User: How does a binder grip a surface where acidic side chains, which prefer water or a polar partner, sit among greasy ones? The site is on a pyrimidine dimer DNA glycosylase from Bacillota, and the binder is a nanobody.

Target: MRLWHQDIIELLPRQQLLGQHRECCALRGNGWGRKHETVDYVFRYSPYRLFAYHQLVMEEMMERGYRVSKEWLIAEYRGMKCPRYDTLNPVDLETPIYPEHNQDYLQECLWNLKAKGIDLPINKIK

Starting nanobody: QVQLVESGGGLVQAEGSLRLSCLVSGDFDDNDFMGWYRQAPGKQREFVARILAGNLILYADSVRGRFTISKDNSKKTLYLQMGSLQPEDTAVYYCRLTNLKIYWGQGTQVTVSS

Here is the predicted structure of the unmutated complex.
Amino acid sequence: MRLWHQDIIELLPRQQLLGQHRECCALRGNGWGRKHETVDYVFRYSPYRLFAYHQLVMEEMMERGYRVSKEWLIAEYRGMKCPRYDTLNPVDLETPIYPEHNQDYLQECLWNLKAKGIDLPINKIK
Amino acid sequence: QVQLVESGGGLVQAEGSLRLSCLVSGDFDDNDFMGWYRQAPGKQREFVARILAGNLILYADSVRGRFTISKDNSKKTLYLQMGSLQPEDTAVYYCRLTNLKIYWGQGTQVTVSS
């Protein structure tokens, strides 16, 4: 489980993009705060940052014509089996959404995908 | 339903400035994703600037530091302040809004002469 670097979301193959959506859904719900080395940093920030990251994933899904359940576009929503936040206040964010999504992390994500036989078109990375 | 109408384009000299506006009508939510894209002749439409998750703003590298995106929820208007314009910025500029569907405006022409 990991959050792919935000700059490669638009380049992910279908399986990885849909997997990222499912992982974001899980982390927004009952997965929040559960220890996992690759995503522990996510829990040190407001959950609003995860919602912002998930928006990038969902926007790309909709661009490709994939279905997104509308409830996930609500910041407080945490899935059908997890109570919504009463209030989830917006926070001021800079890009990247997570400071951990730096150049070293981008390279780590690319190596991970390559180990799975996935070569992204790196000349299109912004 | 949502409709987007861009305005503010025109002819401007290099190093000049323009401010684009995008008026949103219909079902508008403060959390809807909004952005600006552009398409130069013979090229694919490209990302310019995007507002996500409240106040998160993203820019294409080619416009960072020169363009400023903003929105006024009370006026249902998205803005793009374009400064230090160069001929390479010549394009049709499109407003985009994303909720459960992706909506595009009809575009406004920006032409930068040398």
């Amino acid at each position: 489980m990991r959050l792919w670097h935000q700059d490669i979301i638009e380049l992910l193959p279908r399986q990885q993009l849909l997997g990222q959506h499912r992982e974001c859904c899980a982390l927004r719900g009952n997965g929040w705060g559960r220890k996992h080395e690759t995503v522990d940093y996510v829990f040190r920030y407001s959950p609003y940052r995860l919602f912002a990251y998930h928006q990038l994933v969902m926007e790309e899904m909709m661009e490709r014509g994939y279905r997104v359940s509308k409830e996930w576009l609500i910041a407080e929503y945490r899935g059908m089996k997890c109570p919504r936040y009463d209030t989830l206040n917006p926070v001021d964010l800079e890009t990247p959404i997570y400071p951990e999504h730096n150049q070293d992390y981008l390279q780590e994500c690319l190596w991970n995908l390559k180990a799975k036989g996935i070569d992204l078109p790196i000349n299109k990375i912004k | 339903q949502v409709q987007l109408v861009e305005s503010g384009g025109g002819l401007v000299q290099a190093e000049g400035s323009l401010r684009l506006s995008c008026l949103v009508s219909g079902d508008f939510d403060d959390n809807d994703f909004m952005g600006w894209y552009r398409q130069a002749p013979g090229k694919q439409r490209e990302f310019v600037a995007r507002i996500l998750a409240g106040n998160l703003i993203l820019y294409a590298d080619s416009v960072r530091g020169r363009f400023t995106i903003s929105k006024d929820n009370s006026k249902k208007t998205l803005y793009l302040q374009m400064g230090s314009l160069q001929p390479e910025d010549t394009a049709v500029y499109y407003c985009r809004l994303t909720n459960l569907k992706i909506y595009w405006g009809q575009g406004t022409q920006v032409t930068v002469s040398s």

Expert: It has to cover the greasy parts without stranding the charges. All structures and binding effects here are computed predictions, with no laboratory measurement behind them. Each design alters the incumbent, the best so far. Numbering is sequential along each chain, with no antibody scheme, and residues are the nanobody's unless marked as the target's.

User: Is L58E/T98D a stronger or weaker binder than the start?

Expert: Much weaker, the prediction says, with no reliable pose. In CDR3, Thr98 hydrogen-bonds to target Glu59 and rests against target Met62, so aspartate probably sets one negative charge against another. Leu58 in CDR2 only grazes the target, but its share can't be separated.

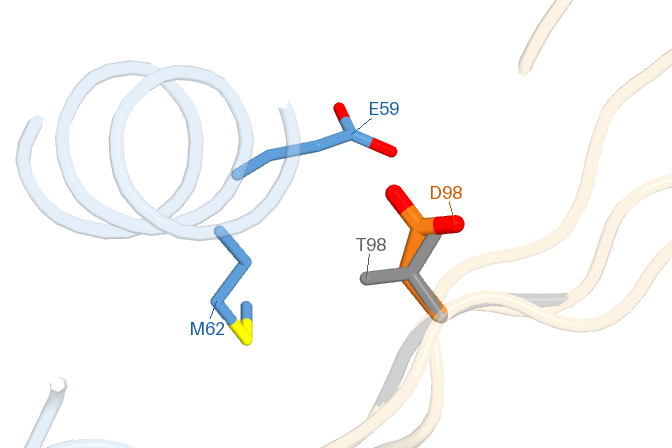
T98D on the earlier pose, with the old side chain gray, the new one orange, and target Glu59 and Met62 blue. Each close-up shows one of several predicted models, with close polar atoms joined by dashes; the description keeps to bonds found in a majority of the models.

User: Does N31F/N55Y/L100R undermine what the incumbent does well?

Expert: Yes, predicted binding drops and the placement becomes uncertain. Asn55 in CDR2 hydrogen-bonds to target Asp92, which tyrosine may not reproduce. Leu100 in CDR3 lies against target Lys70, which could repel arginine. Asn31 in CDR1 makes only glancing contact.

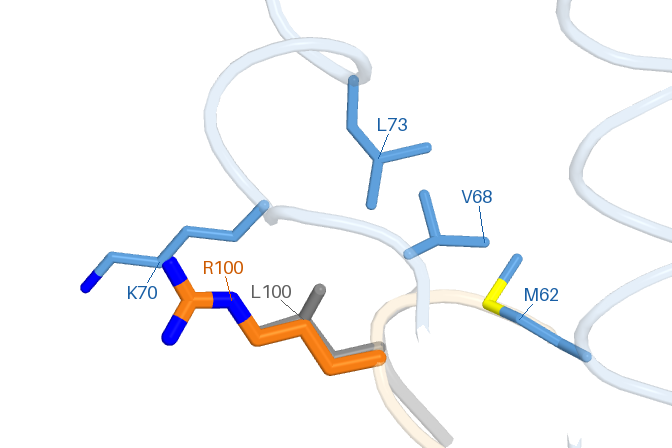
L100R on the earlier pose, with target Met62, Val68, Lys70 and Leu73.

User: Does binding get worse or better with N31F/R50H/L52H/L100Y?

Expert: Far worse, by prediction, and no dependable complex forms. In CDR2, Arg50 makes salt bridges to target Glu10 and Glu59, while Leu52 meets target Leu56. Histidine is shorter than arginine, mostly uncharged and more polar than leucine, so it plausibly fills neither role.

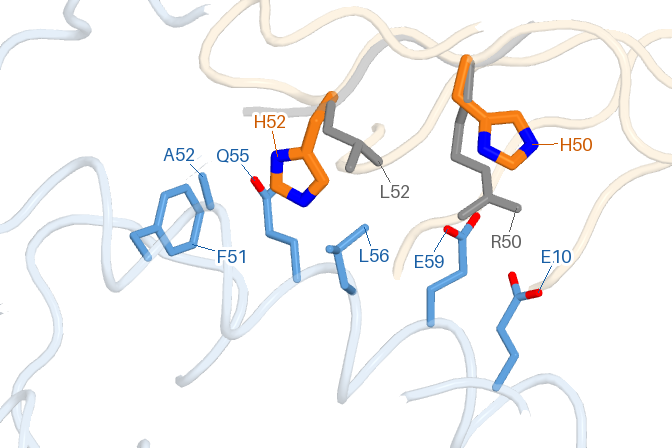
R50H and L52H on the earlier pose, with target Glu10, Leu56 and Glu59.

User: True or false: G54R/L56E/I102P would outperform the incumbent.

Expert: False, it is predicted to underperform badly, without a settled pose. In CDR2, the Gly54 backbone hydrogen-bonds to target Tyr48, and Leu56 nestles against target Leu93, Glu94 and Ile97. Arginine may crowd the first spot, and glutamate seems ill suited to the greasy, acidic second. Proline also replaces CDR3's Ile102, which touches target Glu63.

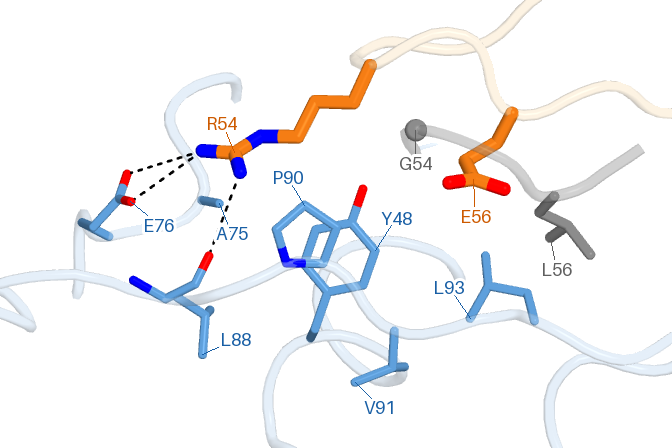
G54R and L56E, with target Tyr48, Val91 and Leu93.

User: Up, down, or flat: binding after F33M/N55T/I102L?

Expert: Up in the prediction, making this the incumbent. Met33 in CDR1 keeps phenylalanine's contacts with target Gln55 and Glu59 but lets go of target Leu73. Thr55 hydrogen-bonds to the backbone of target Val91 instead of to target Asp92, and Leu102 reaches target Met62 as well as Glu63. That added nonpolar contact may help offset the loss of Gly54's bond to target Tyr48, though no swap is tested alone.

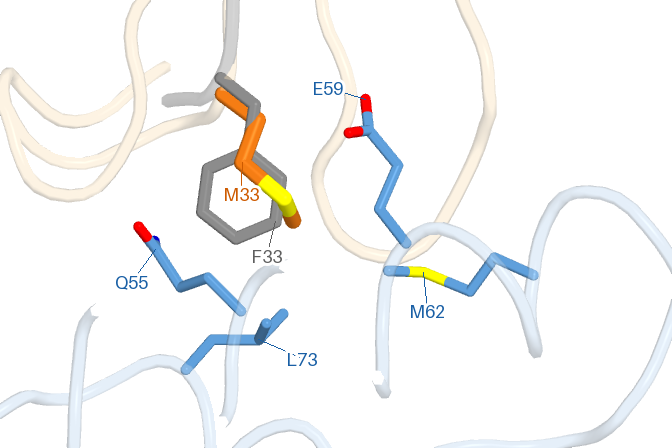
F33M, with target Gln55, Glu59, Met62 and Leu73.

User: Is N31S/L58I/R96N stronger or weaker than this incumbent?

Expert: Far weaker as modelled, with no trustworthy placement. Arg96 in CDR3 pairs with target Glu59 and Glu63, and neutral asparagine cannot make those salt bridges. Asn31 now hydrogen-bonds to target Tyr48 and Gln55, so shortening it may cost something too. Leu58 remains marginal.

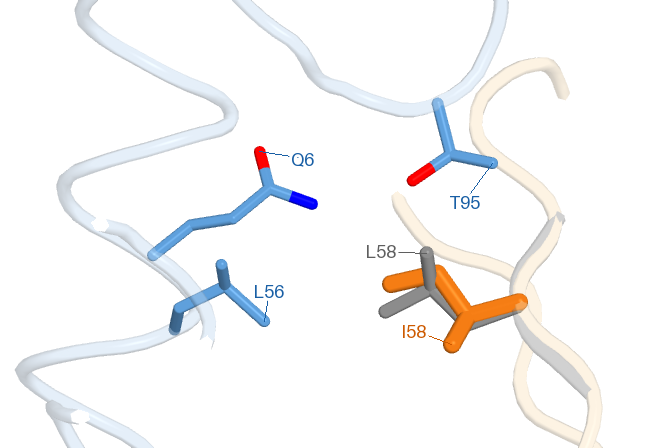
L58I on the earlier pose, with target Gln6, Leu56 and Thr95.

User: Does T55S/R96S/L100I undermine the incumbent?

Expert: Yes, predicted binding falls sharply and the pose is unresolved. Serine keeps the hydroxyl of Thr55, and isoleucine keeps the greasiness of Leu100, which touches target Lys70 and Leu73. Removing Arg96's charge again is therefore the likeliest cause.

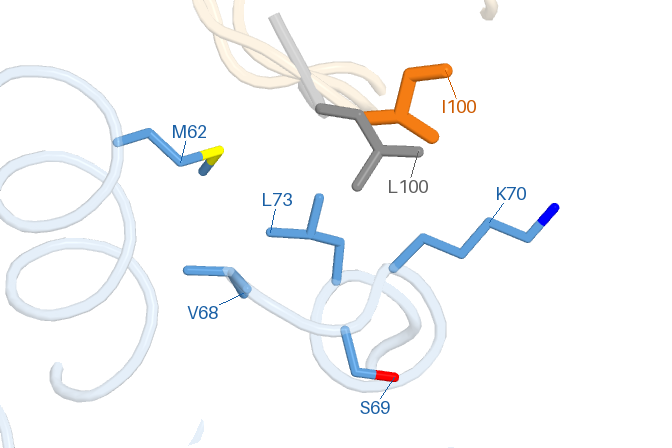
L100I, with target Val68, Lys70 and Leu73.

User: Is binding worse or better with L52W/L56Y/T98R?

Expert: Much worse is the expectation, with no clear docking. The leucines fit against target Leu56 and the target patch around Leu93, where aromatic rings may be too bulky. Arginine might seem a good partner for target Glu59, but it could overfill the space that Thr98 occupies.

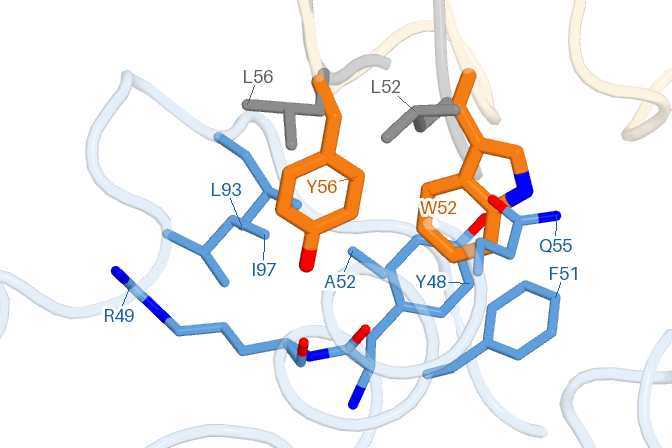
L52W and L56Y on the earlier pose, with target Ala52, Gln55, Leu93 and Ile97.

User: True or false: M33L/L100V/K101P would beat the incumbent.

Expert: True, it is predicted to bind better, and all three swaps carry forward. Leu33 still meets target Gln55 and Glu59, while Val100 keeps target Lys70 but loses target Leu73. Position 101 has no steady contact before or after, though proline may stiffen CDR3. Elsewhere, Tyr37 gains a hydrogen bond to target Glu59, Leu52 adds contact with target Ala52 and Gln55, and Thr98 leaves target Met62.

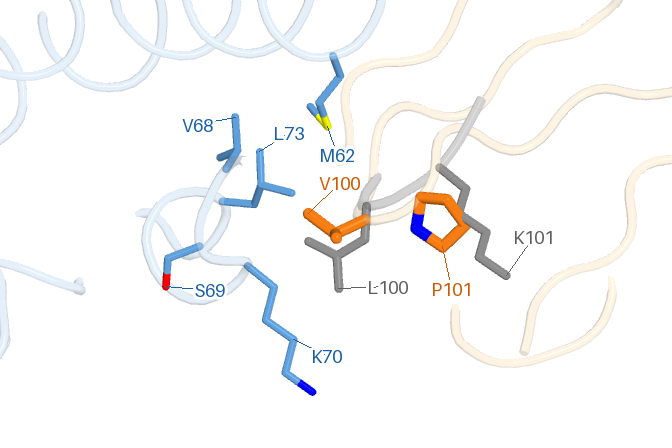
L100V and K101P, with target Val68, Lys70 and Leu73.

User: Up, down, or flat after T55N/T98S?

Expert: Far up in computed binding, so this becomes the incumbent. Asn55 trades the bond to target Val91 for its original one to target Asp92. Ser98 keeps the hydrogen bond to target Glu59 without pressing against it. Gly54 regains target Tyr48 and adds a backbone-to-backbone bond with target Leu93, while Leu33 and Leu52 shed some packing. Better seating of CDR2 may explain the gain, but neither swap can claim it alone.

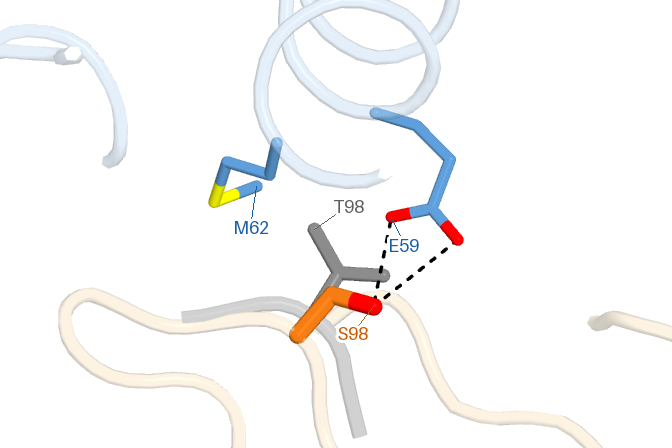
T98S, with target Glu59 and Met62.

User: Is A53I/L56K/N99M a stronger or weaker binder?

Expert: Much weaker by prediction, with no convincing pose. Ala53 in CDR2 tucks against target Tyr48, Phe51 and Ala52, its backbone bonded to target Gln55, so isoleucine probably lacks room. Lysine puts a charge where Leu56 covers a largely nonpolar patch. The effect of replacing CDR3's Asn99, beside target Leu73, is unclear.

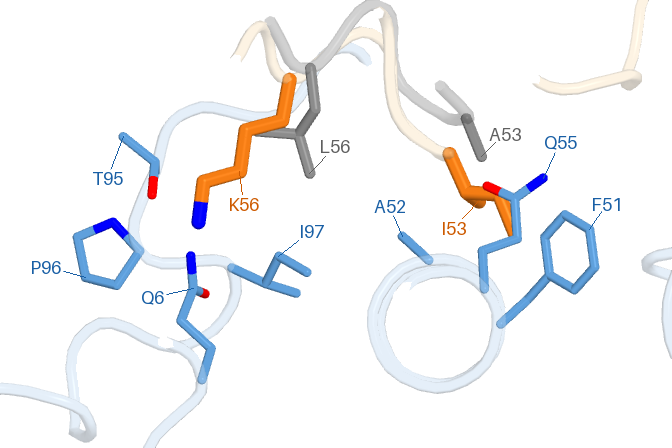
A53I and L56K on the earlier pose, with target Phe51, Ala52, Gln55 and Ile97.

User: Does N31T/L58I/Y59W/S98K undermine what already works?

Expert: Yes, severely in the model, which cannot place it reliably. Asn31 hydrogen-bonds to target Tyr48 and lies against target Phe51, a fit that branched threonine may spoil. Lysine is probably too long to copy Ser98's bond to target Glu59. Leu58 and Tyr59 only skim the surface.

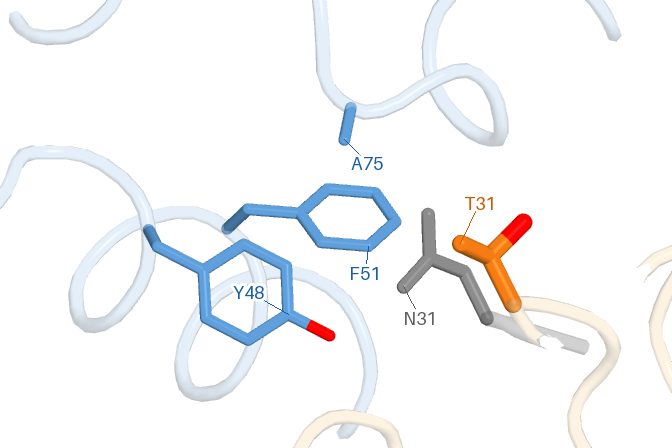
N31T on the earlier pose, with target Tyr48, Phe51 and Ala75.

User: Does binding get worse or better with L33R/G54D/L56R?

Expert: Far worse, as computed, and the pose is in doubt. Gly54 bonds through its backbone to target Tyr48 and Leu93, an approach that any side chain might obstruct. The arginines replace leucines resting on target Glu59 and the target's Leu93 patch, where nearby acids may not repay the lost fit.

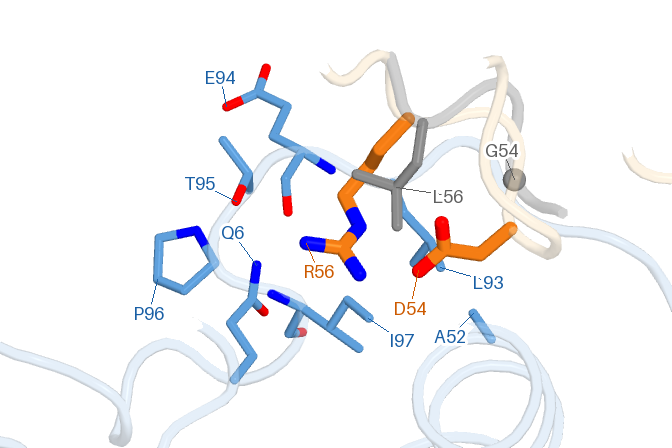
G54D and L56R on the earlier pose, with target Leu93, Glu94 and Ile97.

User: True or false: D29S/L58E would outperform the incumbent.

Expert: False, it is predicted to fall far short. Position 29 in CDR1 has no steady contact either way, and Glu58 finds no partner where leucine brushed target Leu56 and Thr95. Further off, Arg96 loses target Glu63, Ser98 loses target Glu59 and Val100 loses target Val68, although Leu33 regains target Gln55. The local contacts don't explain why CDR3 loosens.

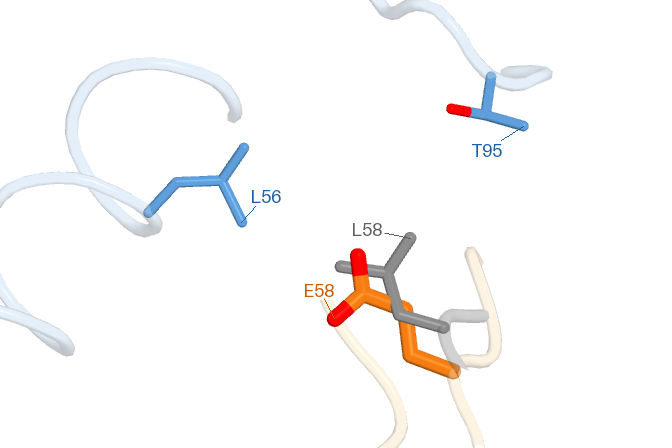
L58E, with target Leu56 and Thr95.

User: Up, down, or flat: binding after N31G/L33Y/G54Y?

Expert: Steeply down in the prediction, with no firm placement. Glycine removes the Asn31 side chain that engages target Tyr48 and Phe51. The tyrosines add bulk where Gly54 approaches that same Tyr48 and Leu33 meets target Glu59, so lost contact and crowding may combine.

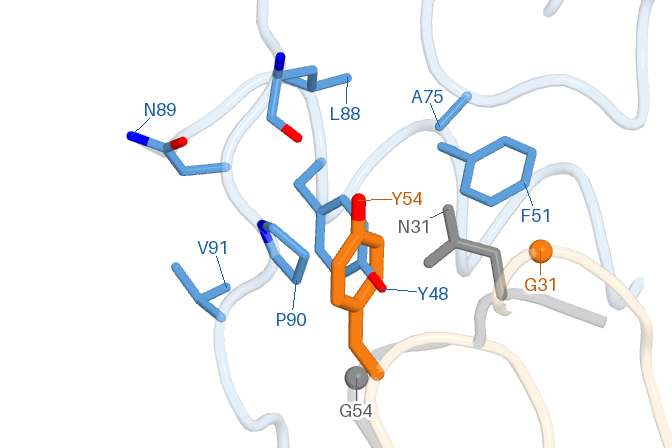
N31G and G54Y on the earlier pose, with target Tyr48, Phe51 and Val91.

User: Is L33F/G54D/L56F/V100G stronger or weaker?

Expert: Far weaker as modelled, and its position is uncertain. Gly54 and Leu56 again give way to larger residues near target Leu93, and glycine removes Val100's packing against target Val68 and Lys70. Phe33 is accommodated in the starting design, making it a less likely culprit.

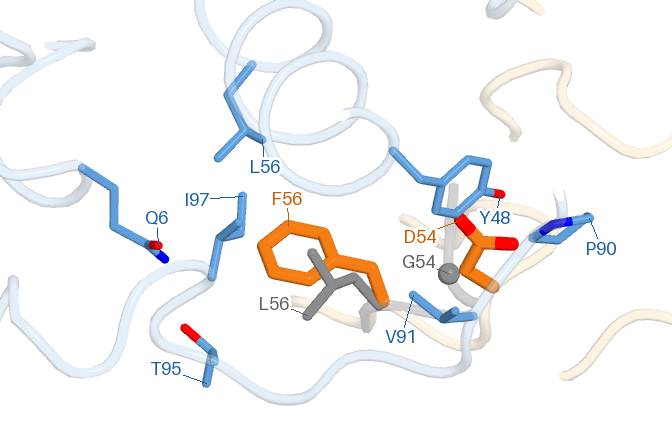
G54D and L56F on the earlier pose, with target Tyr48, Thr95 and Ile97.

User: Does D30G/I57K/L58E/N99K undermine the incumbent?

Expert: No, it builds on it, with better predicted binding, and takes over. Glu58 forms a salt bridge with target Lys126, where leucine had only fleeting contacts. Positions 30 and 57 hold no steady contact before or after, and Lys99 merely brushes target Met62 and Leu73, loosening asparagine's contact with the latter. Leu33 regains target Gln55 as Leu52 loses it, and Tyr37 and Arg50 give up their bonds to target Glu59. The new bridge may help, but L58E also appears in two much poorer designs, so its value seems to depend on the accompanying swaps.

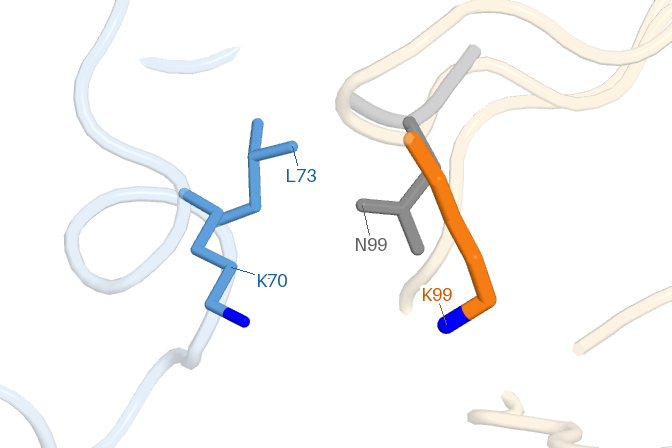
N99K, with target Lys70 and Leu73.

User: Which design is best overall?

Expert: That one, which is predicted to bind far better than the start and has a confidently modelled interface. It carries D30G/F33L/I57K/L58E/T98S/N99K/L100V/K101P/I102L.

Final nanobody: QVQLVESGGGLVQAEGSLRLSCLVSGDFDGNDLMGWYRQAPGKQREFVARILAGNLKEYADSVRGRFTISKDNSKKTLYLQMGSLQPEDTAVYYCRLSKVPLYWGQGTQVTVSS

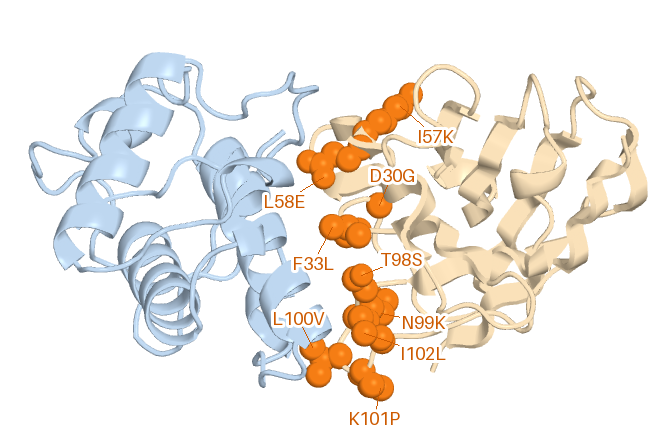
The final complex, with the target pale blue, the binder pale orange and side chains that differ from the start as orange spheres.

User: What does this target want from a binder?

Expert: The predictions favor precisely placed partners for its acids: Arg96 for target Glu59 and Glu63, Arg50 for target Glu10, and a small hydroxyl at 98 for target Glu59. Around target Tyr48 they favor Asn31 with tiny Ala53 and Gly54, which let the backbone come close enough to hydrogen-bond.

They also favor modest aliphatic side chains for packing: leucine at 33, 52 and 102 along the target helix from Gln55 to Met62, Leu56 against target Leu93 and Ile97, and Val100 beside target Val68 and Lys70. Glu58 can reach target Lys126 in a suitable background.

Because the swaps come in groups, these preferences are inferences. On that basis, avoid removing either arginine, putting a charge at 56 or 98, or adding bulk at 52, 53, 54 or 56.